User: The target is an archaeal thioredoxin-dependent peroxiredoxin, and the design is a 63-residue minibinder.

Target sequence: MQAGDMFPHFVLQDENGEKVDSDALRGVRYVIYFYSKDNTPGCTKEAVEFTGLYPKFMLRNVPIFGVSGDSPETHRKFRESQGLKVKLLSDPDHALAKEVGAFGTKKLYGKEVVGNIRSTFIVGRDGVVEEAWTNVKAGGHAQKVLDAMLSHFRDDEPMEF

Starting design: MPLTPAERERRRRLRQRLIELGEAAWESGAPEALFELIPSLIRRAERENVWEQAVAEAERAVQ

Predicted starting complex, target first:
Amino acid sequence: MQAGDMFPHFVLQDENGEKVDSDALRGVRYVIYFYSKDNTPGCTKEAVEFTGLYPKFMLRNVPIFGVSGDSPETHRKFRESQGLKVKLLSDPDHALAKEVGAFGTKKLYGKEVVGNIRSTFIVGRDGVVEEAWTNVKAGGHAQKVLDAMLSHFRDDEPMEF
Amino acid sequence: MPLTPAERERRRRLRQRLIELGEAAWESGAPEALFELIPSLIRRAERENVWEQAVAEAERAVQ
Repeated sequence: MQAGDMFPHFVLQDENGEKVDSDALRGVRYVIYFYSKDNTPGCTKEAVEFTGLYPKFMLRNVPIFGVSGDSPETHRKFRESQGLKVKLLSDPDHALAKEVGAFGTKKLYGKEVVGNIRSTFIVGRDGVVEEAWTNVKAGGHAQKVLDAMLSHFRDDEPMEF
Repeated sequence: MPLTPAERERRRRLRQRLIELGEAAWESGAPEALFELIPSLIRRAERENVWEQAVAEAERAVQ
């Protein structure tokens, strides 16, 4: 999945069990990132860093979604324990992650494991990917995403009414 | 009806003012509810062209 590709349609449950449908996000730029598992150090660092920058995204009407195979209840507890501001989406069969290329074989402590590959997409108001990062490190990533989002932001024509 | 250049610049300036108020409030520890308020004020201002009213409401909410 690269810049210029259409981001696939999805309907996933958030941390409250409520459905988030990508069709309802047309007209809204959003950030969607994939991570392996709630409450692990790298995934916590990434989510906390996005949370620290959340006002800069929210004030520009750019929601942030984190996606993993964890259940809505696990997501809700993760959000509460860490004070997160990003919404978390449950992809329990990893179908969306596979579709966008954020799923595969990776090494963990010298062992091969299969799971989500840390990836981030900025999806434009028309559903087209504006930016894509694959196989990223957690630290410092949220700031790179913010800088890229700001390069696409146009303050004279918001689409959401 | 396209916006005139003057109207477009007015909207840009006032939207930027709202964003700046929100960012300053965040850095100073203002209540989280303010961040829900300011984006909604921007959306309303865009729909109803009430930019000065939106800025005044945000300024009162900050201080």

How does the binder sit?

Reply: All structures and effects on binding here are model predictions, with no assay behind them. The binder's first two helices meet a helical stretch of the target. Binder residues Ile19, Glu23, Phe35, Ile38 and Pro39 surround target Leu59, while Trp26 and Phe35 rest on target Pro55. Glu23 forms salt bridges with target Lys56 and Arg60, and Glu32 with target Lys85. Several binder arginines reach the target's C-terminal tail. This design is our first reference, and a variant takes over only if it is predicted to do better.

User: Tell me whether Val62→Ile leaves binding better or worse than in the reference.

Reply: Neither; predicted binding looks about equal. Val62, in the binder's third helix, has no lasting contact with the target, so an extra carbon probably has little to offer. The variant's placement is uncertain, and Val62 stays.

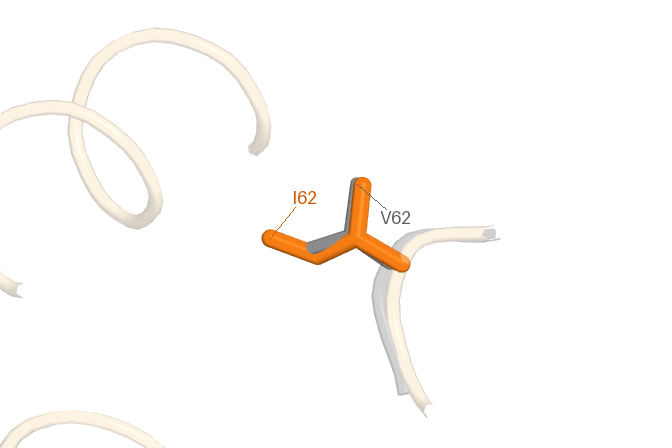
Val62→Ile, with no target residue near enough to draw; close-ups show the old side chain in gray, the new in orange and target residues in blue. The close-ups each come from a single predicted structure, whose polar contacts are dashed; the discussion ignores those that don't recur across predictions.

User: Is Phe35→Met likely to make the binder stickier?

Reply: Yes, it is predicted to be stickier. Phe35, in helix 2, lies against target Pro55 and Leu59, whereas methionine only grazes Pro55. Elsewhere, binder Ile19 gains target Phe153 and Ile42 gains target Leu59, though Arg8 loses target Asp156. The slimmer, flexible side chain may let its neighbours settle closer. Met35 joins the reference.

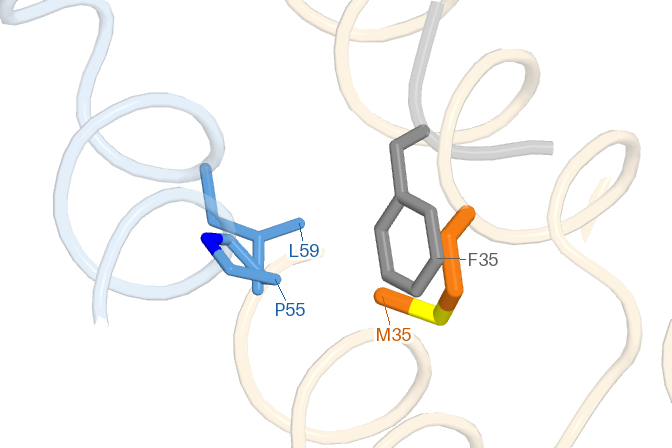
Phe35→Met, with target Pro55 and Leu59.

User: Would Glu23→Leu strengthen the grip?

Reply: No, the predicted grip weakens. In the reference, Glu23 of helix 1 pairs with target Arg60, which uncharged leucine cannot do. That is a plausible cause, though the variant cannot be placed reliably. Glu23 stays.

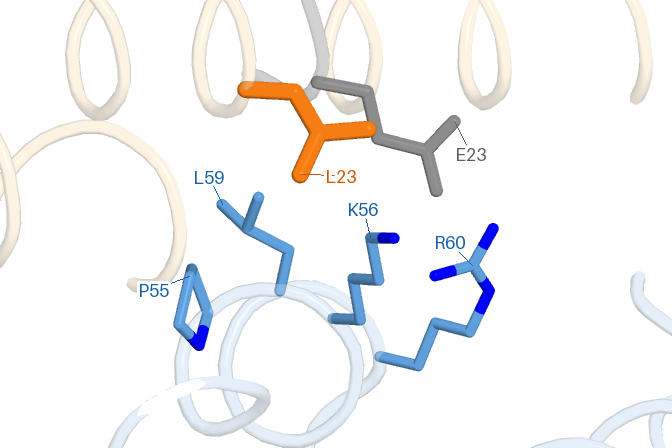
Glu23→Leu, with target Pro55, Lys56, Leu59 and Arg60.

User: Does Glu46→Arg make this a weaker binder?

Reply: Yes, a weaker binder is predicted. Glu46, in helix 2, only brushes Pro158 in the target's tail. Arginine reverses the charge, but its position is uncertain, and such a faint contact does not explain the loss. The replacement is dropped.

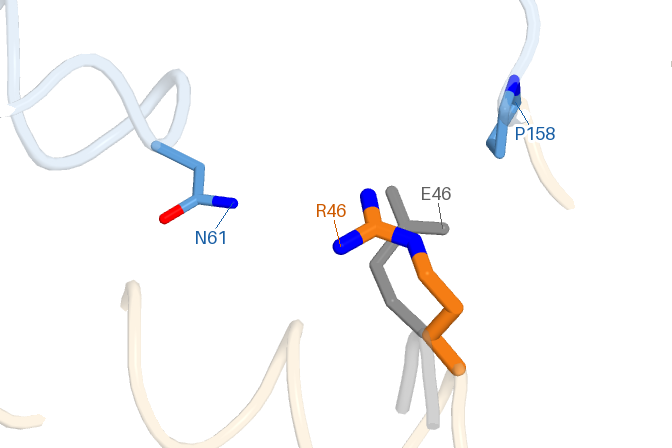
Glu46→Arg laid onto the reference pose, with target Asn61 and Pro158.

User: Would Glu46→Leu tighten or loosen the grip?

Reply: Loosen it, according to the prediction. Leucine might seem a natural partner for the ring of target Pro158, but no dependable arrangement emerges. Removing the charge fails to help, just as reversing it does, so Glu46 remains.

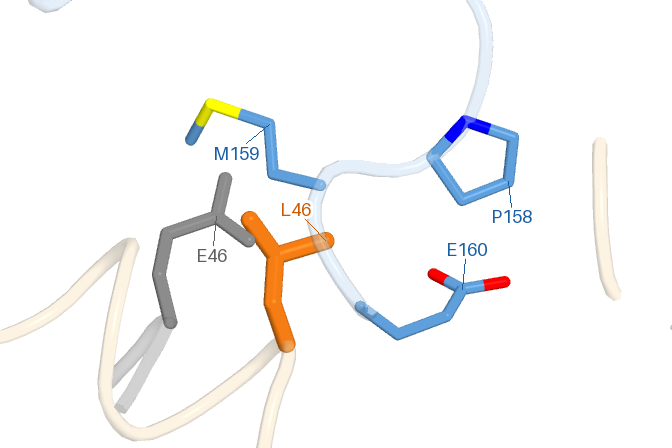
Glu46→Leu, with target Pro158, Met159 and Glu160.

User: If Ile42→Val went in, would the complex be more or less stable?

Reply: About equally stable, as modelled. Ile42, in helix 2, presses against target Leu59, and the shorter valine only just reaches it. Binder Arg15 meanwhile picks up target Phe153, which may compensate. The reference keeps Ile42.

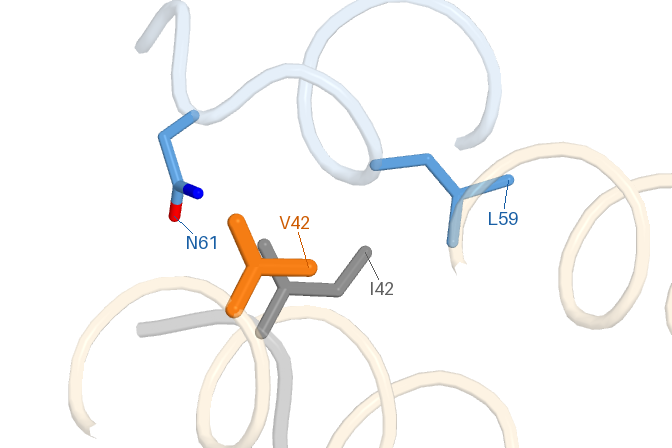
Ile42→Val, with target Leu59 and Asn61.

User: Tell me whether Arg11→Ser/Glu23→Trp leaves binding better or worse.

Reply: Far worse, by prediction. Both positions are in helix 1, where Arg11 lies against target Pro158 and Glu23 pairs with target Arg60. Serine is much shorter than arginine, and tryptophan is bulky and uncharged, so both interactions may be lost. The pose is unreliable, and the blame cannot be divided between the replacements. Neither is kept.

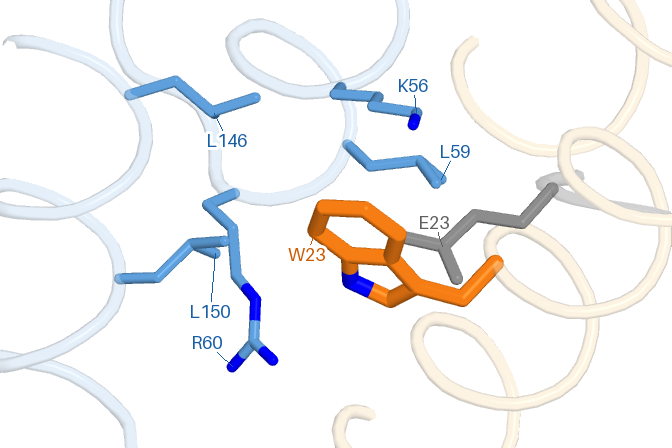
Glu23→Trp from the double replacement, with target Lys56, Leu59, Arg60, Leu146 and Leu150.

User: Is Arg15→Ile likely to make the binder stickier?

Reply: No, it is expected to be less sticky. Arg15, in helix 1, makes only glancing contact with target Asp156. A long, positive side chain may suit that acidic tail better than a branched hydrocarbon, but the variant's pose is too doubtful to confirm this. Arg15 stays.

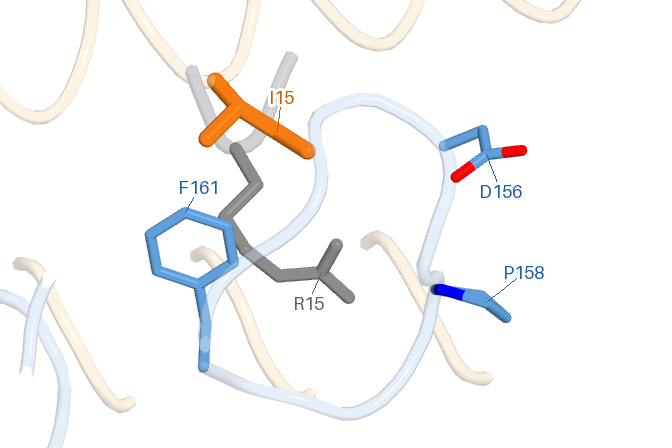
Arg15→Ile, with target Asp156, Pro158 and Phe161.

User: Would Glu46→Ile strengthen the grip?

Reply: No, the modelled grip weakens, again without a trustworthy pose. Arginine, leucine and isoleucine all fall short of glutamate here. Its light touch on target Pro158 does not explain why; perhaps it supports the binder's own helix. Glu46 is retained.

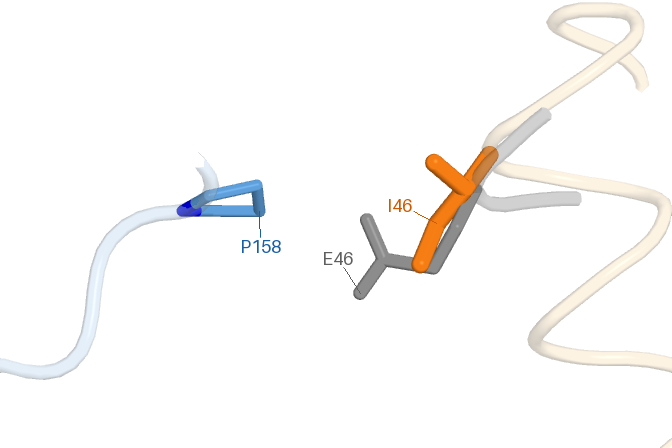
Glu46→Ile laid onto the reference pose, with target Pro158.

User: Does Ile19→Gln make this a weaker binder?

Reply: Yes, far weaker in the prediction. Ile19, in helix 1, nestles against target Arg60 and Phe153. Glutamine's placement is unresolved, but a polar amide is probably a poor match for the aromatic ring and the hydrocarbon stem of the arginine. Ile19 stays.

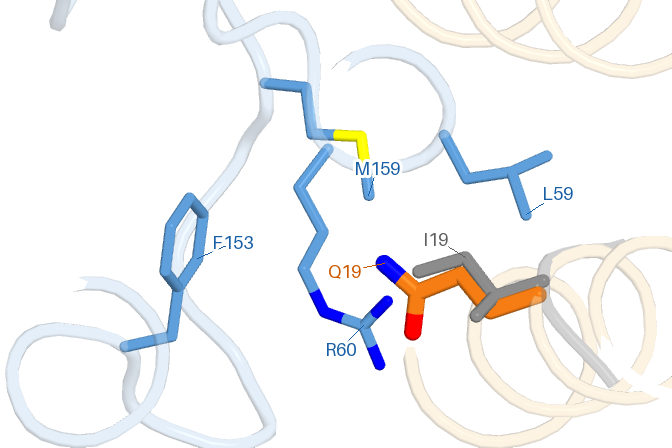
Ile19→Gln, with target Leu59, Arg60, Phe153 and Met159.

User: Would Ile19→Val tighten or loosen the grip?

Reply: It is predicted to loosen it, though less than glutamine does. Valine is still hydrophobic but one carbon shorter, and may not span the gap to target Arg60 and Phe153. With the pose uncertain, I can only infer that both size and nonpolar character matter. The reference is unchanged.

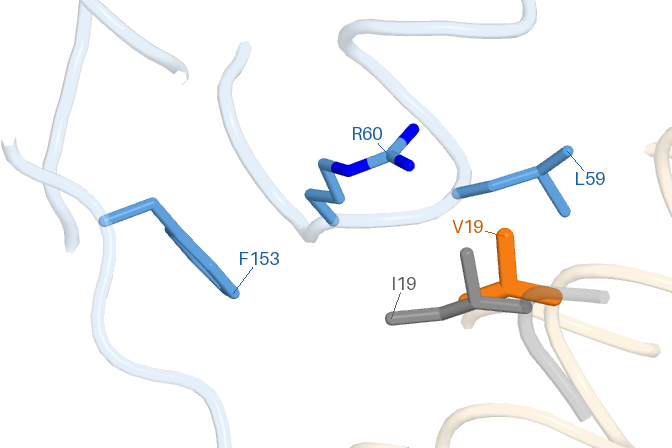
Ile19→Val, with target Leu59, Arg60 and Phe153.

User: With Pro39→Val, would the complex be more or less stable?

Reply: Far more stable, as computed. Pro39 contacts target Met58 and Leu59. Valine keeps Leu59, and binder Met35 now reaches that residue too. Proline lacks the backbone NH used for helical hydrogen bonding, so valine may make helix 2 more regular while still offering a compact nonpolar surface. Val39 enters the reference.

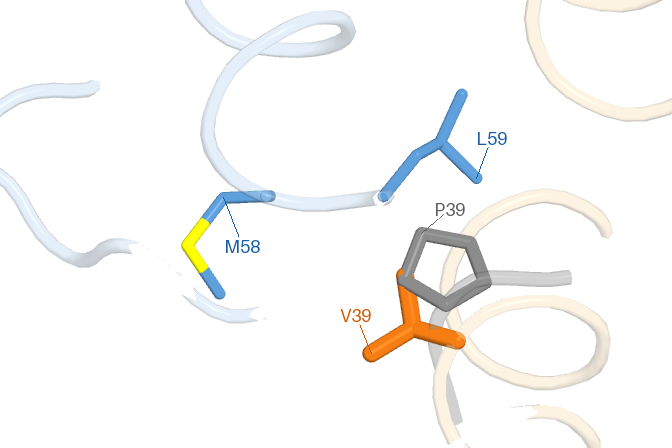
Pro39→Val, with target Met58 and Leu59.

User: On this new reference, tell me whether Glu23→Leu leaves binding better or worse.

Reply: Predicted binding is worse. Leucine keeps the contact with target Leu59 but gives up the salt bridge to Arg60, and the binder shifts. Its Met35 gains target Pro55, while Ile19 loses target Phe153 and Val39 loses target Leu59. The salt bridge seems to help hold the nonpolar contacts in register, and Glu23 stays.

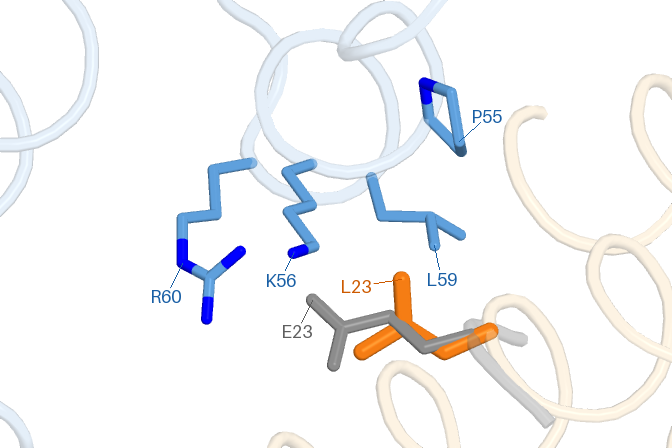
Glu23→Leu in the Val39 background, with target Pro55, Lys56, Leu59 and Arg60.

User: Is Arg43→Tyr likely to make the binder stickier?

Reply: No, it is predicted to be far less sticky. Arg43, in helix 2, hydrogen-bonds to target Asn61, whereas tyrosine merely leans on it. The rigid ring presumably cannot reproduce the reach and geometry of arginine, though that bond may not account for the whole drop. Arg43 is kept.

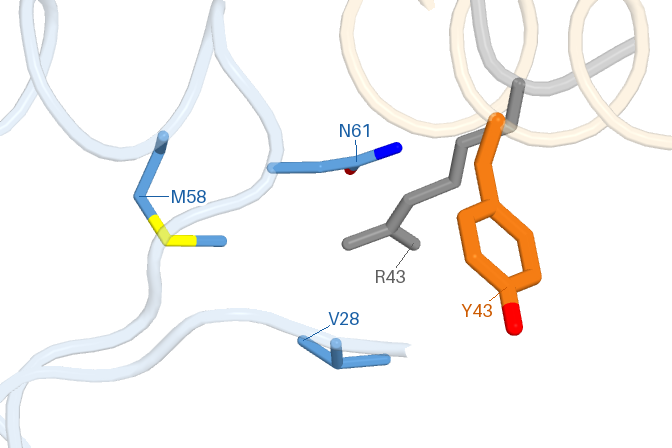
Arg43→Tyr, with target Val28, Met58 and Asn61.

User: Would Leu3→Tyr/Glu32→Tyr strengthen the grip?

Reply: Yes, predicted binding strengthens. Leu3, in the binder's N-terminal loop, has no persistent partner, while Tyr3 reaches target Glu160. In helix 2, Tyr32 trades the salt bridge with target Lys85 for ring contact with both Lys85 and Pro55. This variant alone cannot show which replacement matters, and both are carried forward.

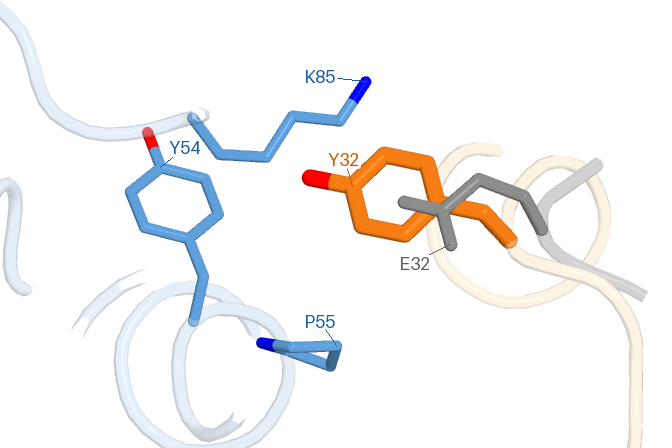
Glu32→Tyr, with the old binder laid onto the new pose beside target Tyr54, Pro55 and Lys85.

User: Does the reversal Tyr3→Leu make this a weaker binder?

Reply: Not weaker, just equivalent in the prediction. The contact with target Glu160 disappears at no apparent cost, which points to Tyr32 as the source of the pair's benefit. The reference keeps Tyr3, since reverting gains nothing.

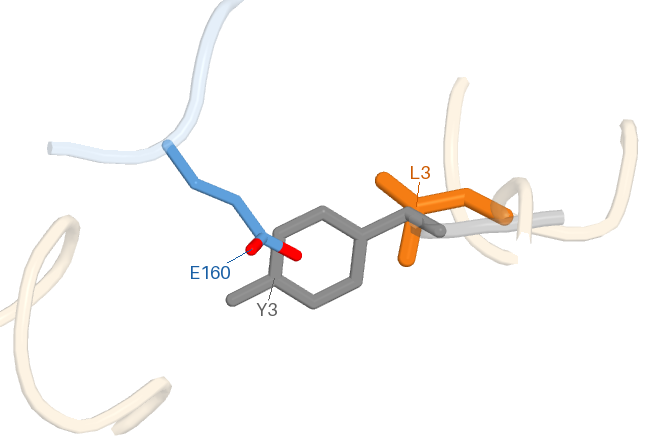
Tyr3→Leu, with target Glu160.

User: With both tyrosines present, would Glu23→Leu tighten or loosen the grip?

Reply: Loosen it greatly, as modelled. Leucine lies against target Lys56 and Leu59 but cannot pair with Arg60. Binder Ile19 also loses target Phe153, and Ile42 loses target Leu59. Leucine falls short in each background, suggesting that local hydrophobic contact cannot substitute for this charge pair. Glu23 remains.

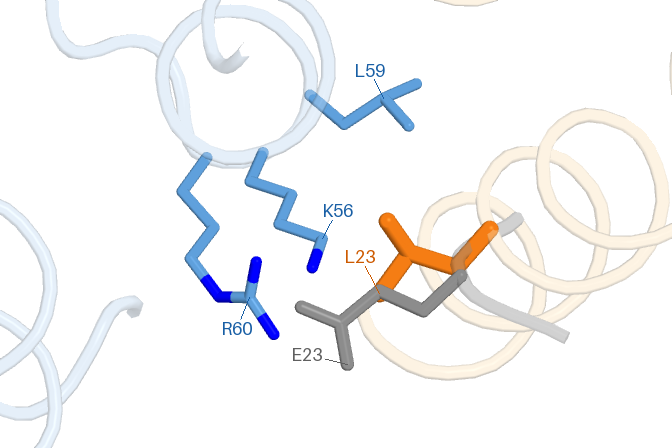
Glu23→Leu in the Tyr3/Tyr32 background, with target Lys56, Leu59 and Arg60.

User: If Tyr32→Trp went in, would the complex be more or less stable?

Reply: It is predicted to be more stable. Tryptophan retains tyrosine's contacts with target Pro55 and Lys85 and extends to Tyr54. Its broader ring system probably covers this patch more fully. Trp32 goes into the reference.

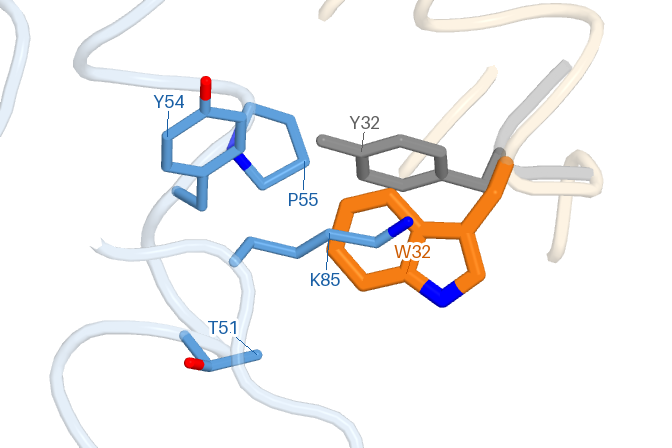
Tyr32→Trp, with target Thr51, Tyr54, Pro55 and Lys85.

User: Which design is best overall?

Reply: The one carrying Leu3→Tyr/Glu32→Trp/Phe35→Met/Pro39→Val. It is predicted to bind far better than the starting design, and its interface is modelled with confidence.

Final design: MPYTPAERERRRRLRQRLIELGEAAWESGAPWALMELIVSLIRRAERENVWEQAVAEAERAVQ

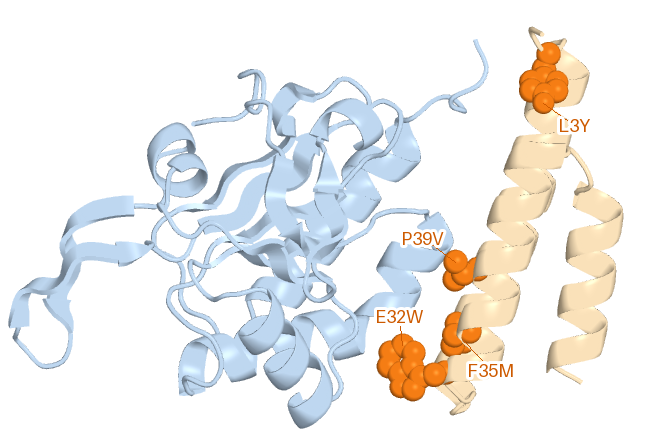
The final complex, with the target in pale blue, the binder in pale orange and side chains that differ from the start as orange spheres.

User: What does this target want from a binder?

Reply: The predictions favor a nonpolar cradle around target Leu59, formed by binder Ile19, Met35, Ile38, Val39 and Ile42. Position 19, which also meets target Arg60 and Phe153, prefers isoleucine to smaller valine or polar glutamine. Methionine is favored over phenylalanine at 35 and valine over proline at 39, while 42 tolerates valine. Position 32 does best with a large aromatic against target Tyr54, Pro55 and Lys85, and binder Trp26 also covers Pro55.

Around that core, the predictions favor keeping polar partners: binder Glu23 for target Arg60 and binder Arg43 for target Asn61. Binder Glu27 also pairs with target Lys56 in the final model, though no variant tests it. The replacements tried at binder positions 3 and 62 matter little. Avoid trading Glu23, Arg43, Arg15 or Glu46 for hydrophobic side chains, or reversing the charge at 46, even where the original contact looks faint.